Editing a nanobody against a Pelagibacter anti-sigma factor antagonist

The target was an anti-sigma factor antagonist from Pelagibacter, or possibly one domain of it. Its site comprised two helical stretches and the neighboring loops.

Target sequence: MSYPEKTENDVLIITANGEIDLENSGGLREQIASALDANTAVSIIMSDVAYIDSSGVAALIESKQRAGEGGKEFKIIKPSEAVLSVIKLAKLDSFFDIEN

Starting nanobody: QVQLQESGGGLVQPGGSLRLSCAASGSISNIDIMGWYRQAPGKQRELVAAILGNGVTAYADSVKGRFTISRDNAKNTVYLQMNSLKPEDTAVYYCTALLRGAIGLYWGQGTQVTVSS

Co-folded model of the target and the binder:
């Protein structure tokens, strides 16, 4: 299953929700990769993400790296408290482009 | 629990090279991401490089093309090859590990890298 997508101001926006763990982080990674292949800017809204673990973090790191290799933009928008807490504990808050 | 031991830091002239090593021990079968962070005087810790379980590497923009992260799974060791070093690379370098299912990093003690003429 894939998360909802829409385009606003030439940015493809993915709206994630629920738990992002080993079961579904591969699907998220592939969805973002496809979005980056077709667009110059991709953002992921994570306000409804209740849980993320290391598998989800790995997917986000890979997505940022893929965007950078293609000269493209990848942003994390409105991360939930759960998501932001994990990013800060991993000291990745300056690595990612986060918009609250 | 995971223990991380860094080595390879030191003093080097601009343009020089160093290779950092980090040996992991303990409950290492669950390590999902390993990486190197650094903290320069007066600055916050920042990611330098990461290597994911699937072998994908990621680098801070400031080190791309100069630093290479690699992993030797047989030795449970991650390396950071640092070439073309600049004074701006002066920092304490920390090895890190993120375990599957964990939400925080394990940190080594750090190793000082000083780039000065």
């Amino acid at each position: 299953m894939s998360y909802p997508e829409k385009t606003e101001n030439d940015v493809l926006i993915i709206t994630a929700n629920g738990e992002i763990d080993l079961e579904n982080s591969g699907g998220l990674r592939e969805q973002i990769a496809s979005a980056l292949d077709a667009n110059t800017a991709v953002s992921i809204i994570m306000s409804d993400v209740a849980y993320i673990d290391s598998s989800g973090v790995a997917a986000l790191i890979e997505s940022k790296q893929r965007a950078g290799e293609g000269g493209k933009e990848f942003k994390i928008i409105k991360p939930s408290e759960a998501v932001l807490s994990v990013i800060k504990l991993a000291k990745l808050d300056s690595f990612f482009d986060i918009e609250n | 629990q995971v223990q991380l031991q860094e080595s390879g830091g030191g003093l080097v002239q601009p343009g020089g090279s160093l290779r950092l090593s980090c040996a992991a021990s303990g409950s290492i079968s669950n390590i999902d991401i390993m990486g190197w962070y650094r903290q320069a005087p007066g600055k916050q810790r920042e990611l330098v490089a990461a290597i994911l379980g699937n072998g994908v590497t990621a680098y801070a923009d400031s080190v791309k093309g100069r630093f290479t992260i690699s992993r030797d799974n047989a030795k449970n060791t991650v390396y950071l090859q640092m070439n073309s070093l600049k004074p701006e690379d002066t920092a304490v370098y920390y090895c890190t590990a993120l375990l599957r299912g964990a939400i925080g990093l394990y940190w080594g003690q750090g190793t000082q890298v000083t780039v000065s003429s």

The structures were modeled, so every contact and binding effect here is a prediction, not a measurement. Nanobody positions are numbered sequentially, without an antibody scheme.

At the start, the binder's CDR1 and CDR3 hydrogen-bonded to target S54, while CDR2 lay along the same helix at target A58, I61, E62 and Q65. CDR3 also reached target V86, L89 and A90, and the framework covered target K91, L92 and F95. Each design was made from the running best, and all edits were on the binder.

The first design combined L to G at position 52, I to L at 103 and L to K at 105, and was very harmful to predicted binding. It could not be placed reliably on the target. Binder L52 had covered target A58, I61 and E62, while I103 and L105 had met the opposite helix, so lost nonpolar surface was a plausible cause.

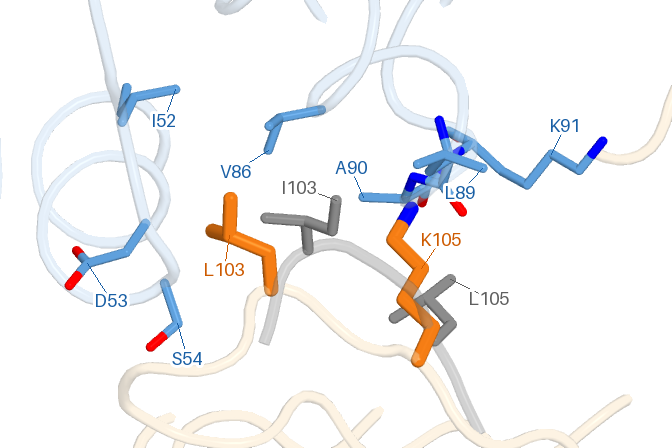
L to K at 105 and I to L at 103 on the earlier pose, with old side chains gray, new ones orange and target residues, including V86, L89 and A90, blue. Only one of the repeated predictions is pictured each time, with dashes for its possible hydrogen bonds; the text goes by what most predictions agree on, which may be fewer bonds.

With I to K at position 33, R to S at 100 and I to V at 103, computed binding decreased sharply, again without a trustworthy pose. Lysine brought charge where binder I33 had met target A58, and valine shortened the side chain facing target V86 and L89. Either could have mattered.

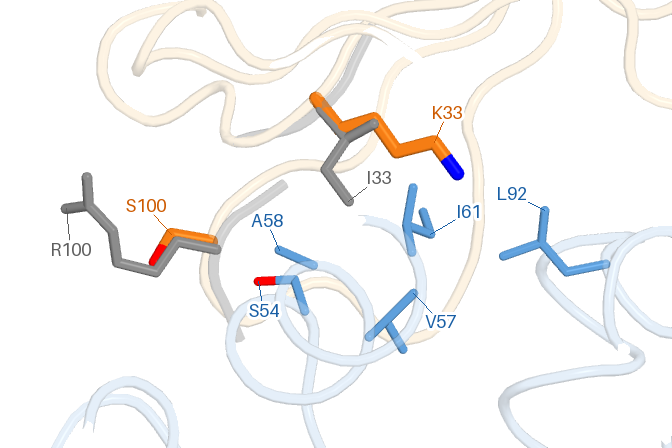
I to K at 33 and R to S at 100 on the earlier pose, near target S54, V57 and A58.

Given D to N at position 32, G to S at 53 and L to P at 105, the binder was predicted to grip more tightly, and this became the running best. Binder N32 hydrogen-bonded to the backbone of target S54, which suited an amide's ability to donate a hydrogen. Binder P105 touched target L89 as well as A90, while binder S53 made no lasting contact. Binder I33 also picked up target V57 as L98 let it go. No single edit could be credited.

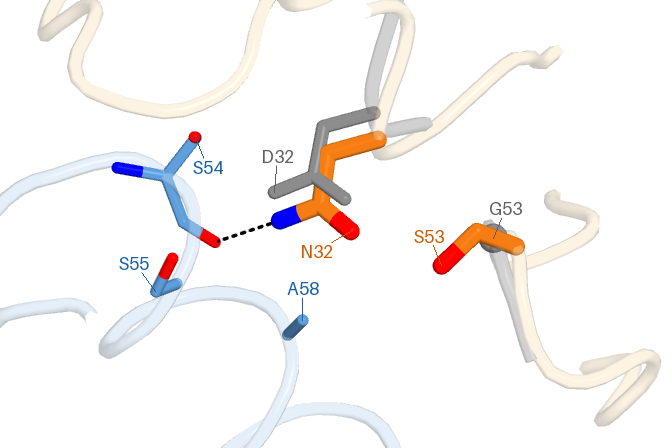
D to N at 32 and G to S at 53, near target S54, S55 and A58.

The design with I to F at position 33, L to Y at 52 and T to I at 57 showed a large loss in modeled affinity and no dependable pose. Binder I33 and L52 had sat against the helix carrying target V57, A58 and I61, where two aromatic rings may have been too bulky.

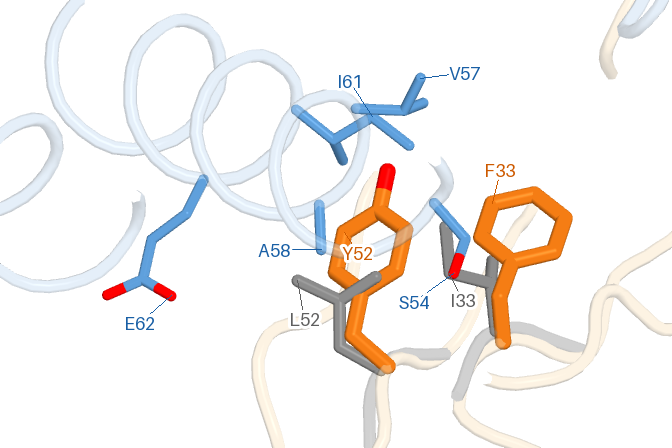
L to Y at 52 and I to F at 33 on the earlier pose, near target V57, A58 and I61.

Making L to M at position 52, G to R at 101 and I to L at 103 would probably compromise binding. Methionine kept leucine's contacts, and arginine traded a backbone hydrogen bond to target S54 for a salt bridge with target D53. Binder L103, however, lost the hold that isoleucine had by then on target Y51, D53 and V86. The salt bridge apparently could not offset the losses.

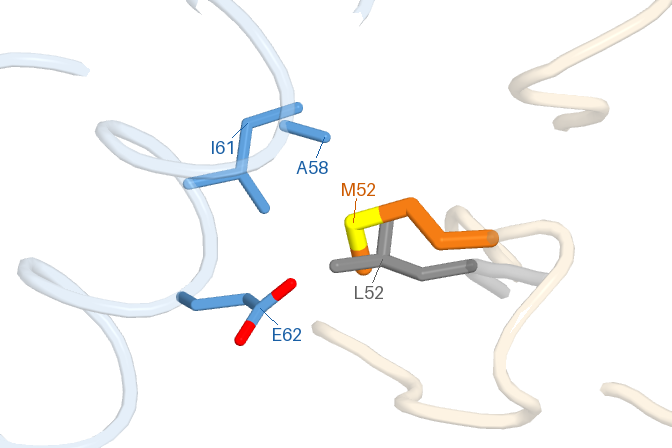
L to M at 52, beside target A58, I61 and E62.

G to P at position 104 was inconsequential for predicted binding. Proline rested against target L89, which glycine had only grazed, but the extra contact brought no evident benefit, and the edit was not kept.

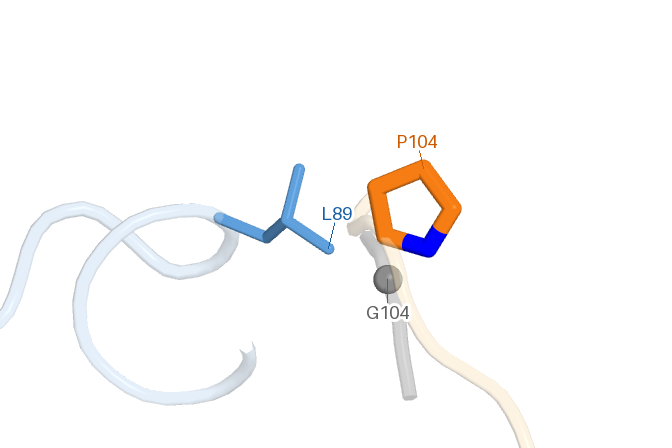
G to P at 104, beside target L89.

After L to I at position 98, G to N at 101 and P to T at 105, computed binding decreased. Binder N101 preserved the backbone hydrogen bond to target S54, but I98 only brushed that serine, and T105 gave up target L89 and A90. Looser packing on both helices was the likely cost.

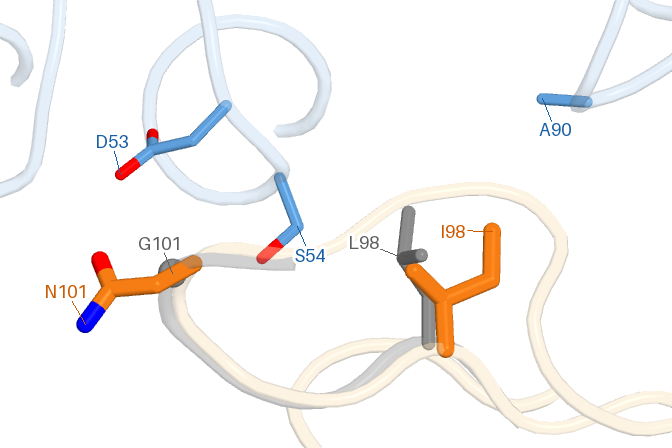
G to N at 101 and L to I at 98, near target D53, S54 and A90.

With N to L at position 32, R to D at 100 and I to L at 103, the binder was expected to hold far more loosely. Binder L32 touched target S54 but had no side-chain group to hydrogen-bond with it. Binder D100 lost arginine's contact with target L22, and L103 again came away from the target. The hydrogen bond from binder N54 to target E62 disappeared too.

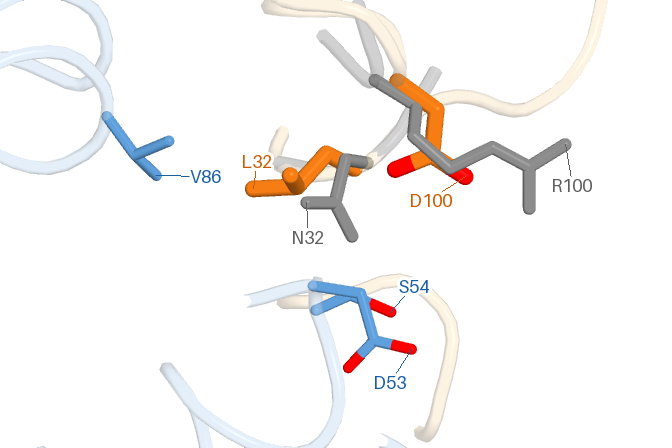
N to L at 32 and R to D at 100, near target D53 and S54, with the old binder on the new pose.

N to S at position 32, alone, gave a loss in predicted affinity. Serine scarcely reached target S54, and the hydrogen bond to its backbone went. Polarity by itself seemed insufficient without asparagine's length.

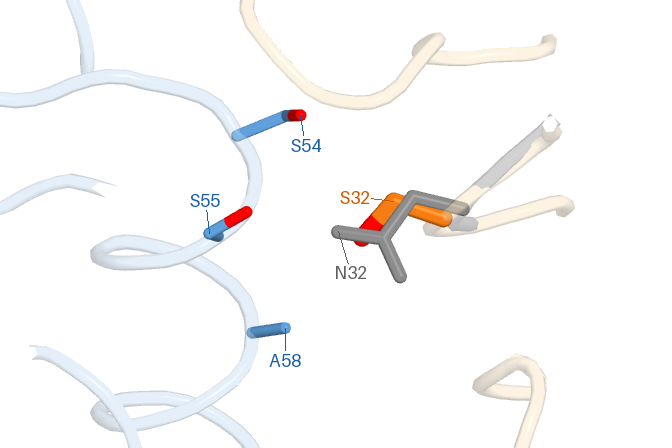
N to S at 32, near target S54, S55 and A58.

Combining N to F at position 32, G to N at 101 and P to Q at 105 would probably impair binding severely. No convincing pose emerged. The edits removed the amide that had bonded to target S54 and put a polar group where proline had met target L89 and A90, and both may have contributed.

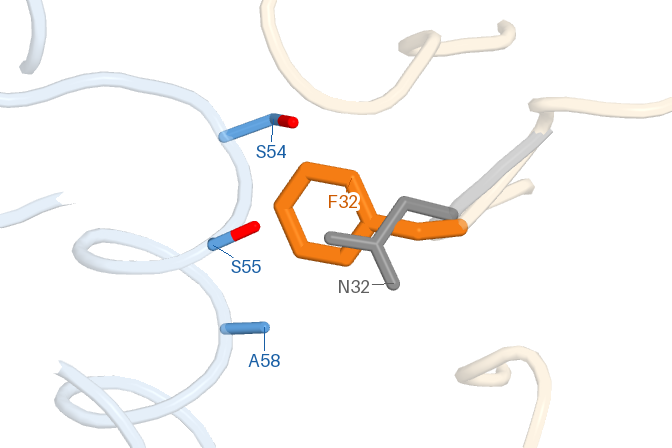
N to F at 32 on the earlier pose, near target S54, S55 and A58.

L to F at position 52, T to S at 57 and P to A at 105 were together very damaging to modeled binding, leaving the pose uncertain. Binder T57 had hardly touched target Q65, so suspicion fell more on the ring facing target A58 and I61 and on the loss of proline.

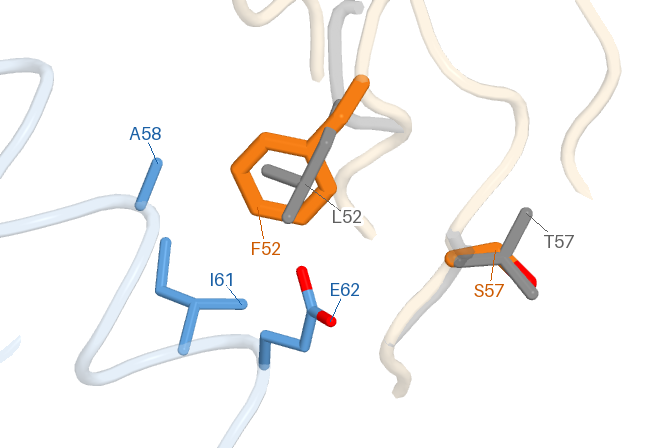
L to F at 52 and T to S at 57 on the earlier pose, near target A58, I61 and E62.

For L to F at position 98, computed binding increased greatly, making this the running best. Leucine had lain against target S54, whereas phenylalanine reached both S54 and A90. The broad ring presumably filled space between the two helices, which the smaller leucine and isoleucine had not spanned as well.

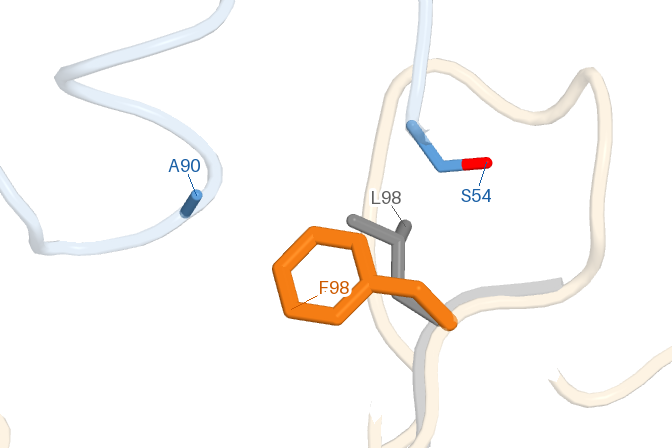
L to F at 98, with target S54 and A90.

With I to L at position 33, the predicted grip was much weaker. Isoleucine had sat against target A58, while leucine only skimmed A58 and I61. Binder Y37 also lost its packing with target A90 and L92, and binder G101 its hydrogen bond to target S54. Moving one methyl branch seemed to unsettle the wider interface.

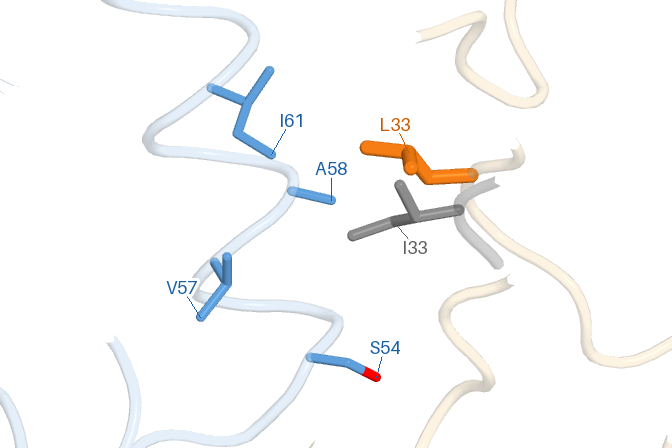
I to L at 33, near target V57, A58 and I61.

L to K at position 52 brought a large loss in computed affinity, with no credible pose. Leucine had contacted target A58 and E62. Lysine might have been expected to pair with the glutamate, but the result suggested that leucine's nonpolar fit mattered more.

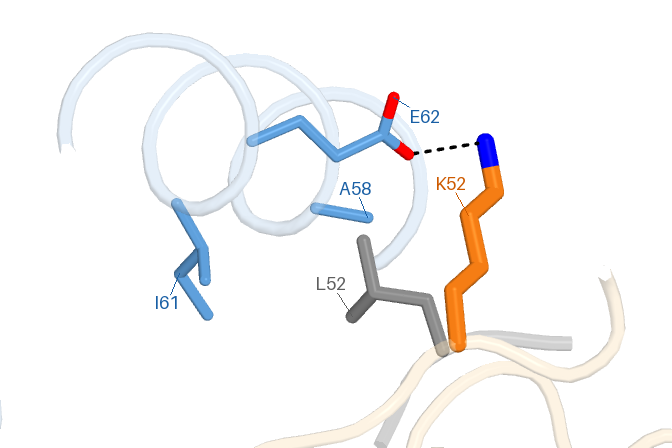
L to K at 52 on the earlier pose, near target A58, I61 and E62.

Making N to L at position 30, R to Y at 100 and G to V at 104 would probably improve binding, and this design became the running best. Binder Y100 met target L22 as arginine had, L30 stayed clear of the target, and V104 only grazed target L89. Binder G101 even lost its hydrogen bond to target S54. The contacts did not explain the gain.

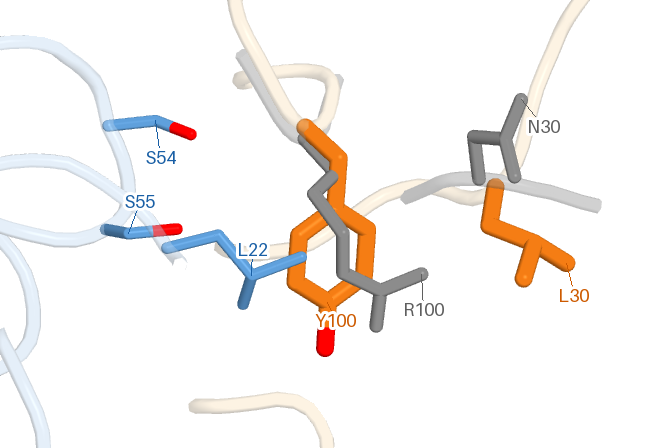
R to Y at 100 and N to L at 30, near target L22, S54 and S55.

L to V at position 52, Y to L at 59 and P to G at 105 were strongly detrimental to predicted binding. Valine still met target A58, and position 59 remained peripheral, but glycine abandoned target L89 and A90. Binder F98 also slipped from target S54 and V57, and binder Y37 lost its packing with target A90, suggesting that the central fit had loosened.

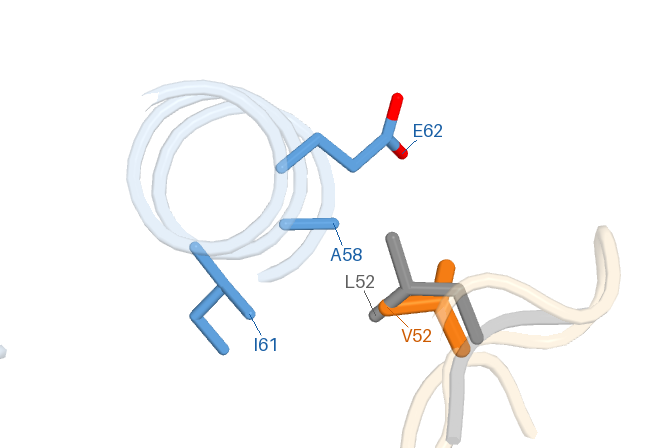
L to V at 52, near target A58, I61 and E62.

The best design overall was therefore the one carrying L30, N32, S53, F98, Y100, V104 and P105. It had a confidently modeled interface and far better predicted binding than the start.

Final nanobody: QVQLQESGGGLVQPGGSLRLSCAASGSISLINIMGWYRQAPGKQRELVAAILSNGVTAYADSVKGRFTISRDNAKNTVYLQMNSLKPEDTAVYYCTAFLYGAIVPYWGQGTQVTVSS

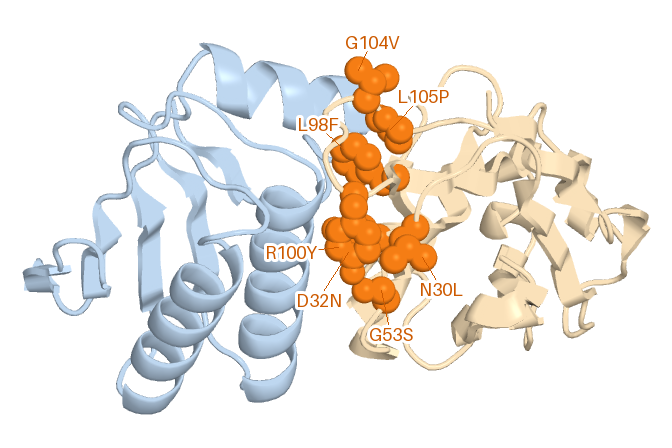
The final complex, with the target pale blue, the binder pale orange and the changed side chains as orange spheres.

The predictions favored a binder that hydrogen-bonded to target S54, through asparagine at 32 and the CDR3 backbone, and surrounded it with closely fitted nonpolar side chains. Single edits supported phenylalanine at 98 between the helices, isoleucine at 33 against target V57, A58 and I61, and leucine at 52 over target A58. Combined edits pointed less firmly to isoleucine at 103 against target Y51, D53 and V86, proline at 105 against target L89 and A90, and tyrosine at 100 beside target L22. Framework Y37, L47 and W107 covered target A90, K91, L92 and F95, but were never varied.

The predictions argued against serine at 32, leucine at 33 and lysine at 52. Designs with nonpolar residues at 32, or any other replacement tried at 33, 52 or 103, also fared worse, as did those that gave up proline at 105. Exact shape appeared to count for more here than general hydrophobicity or an added salt bridge.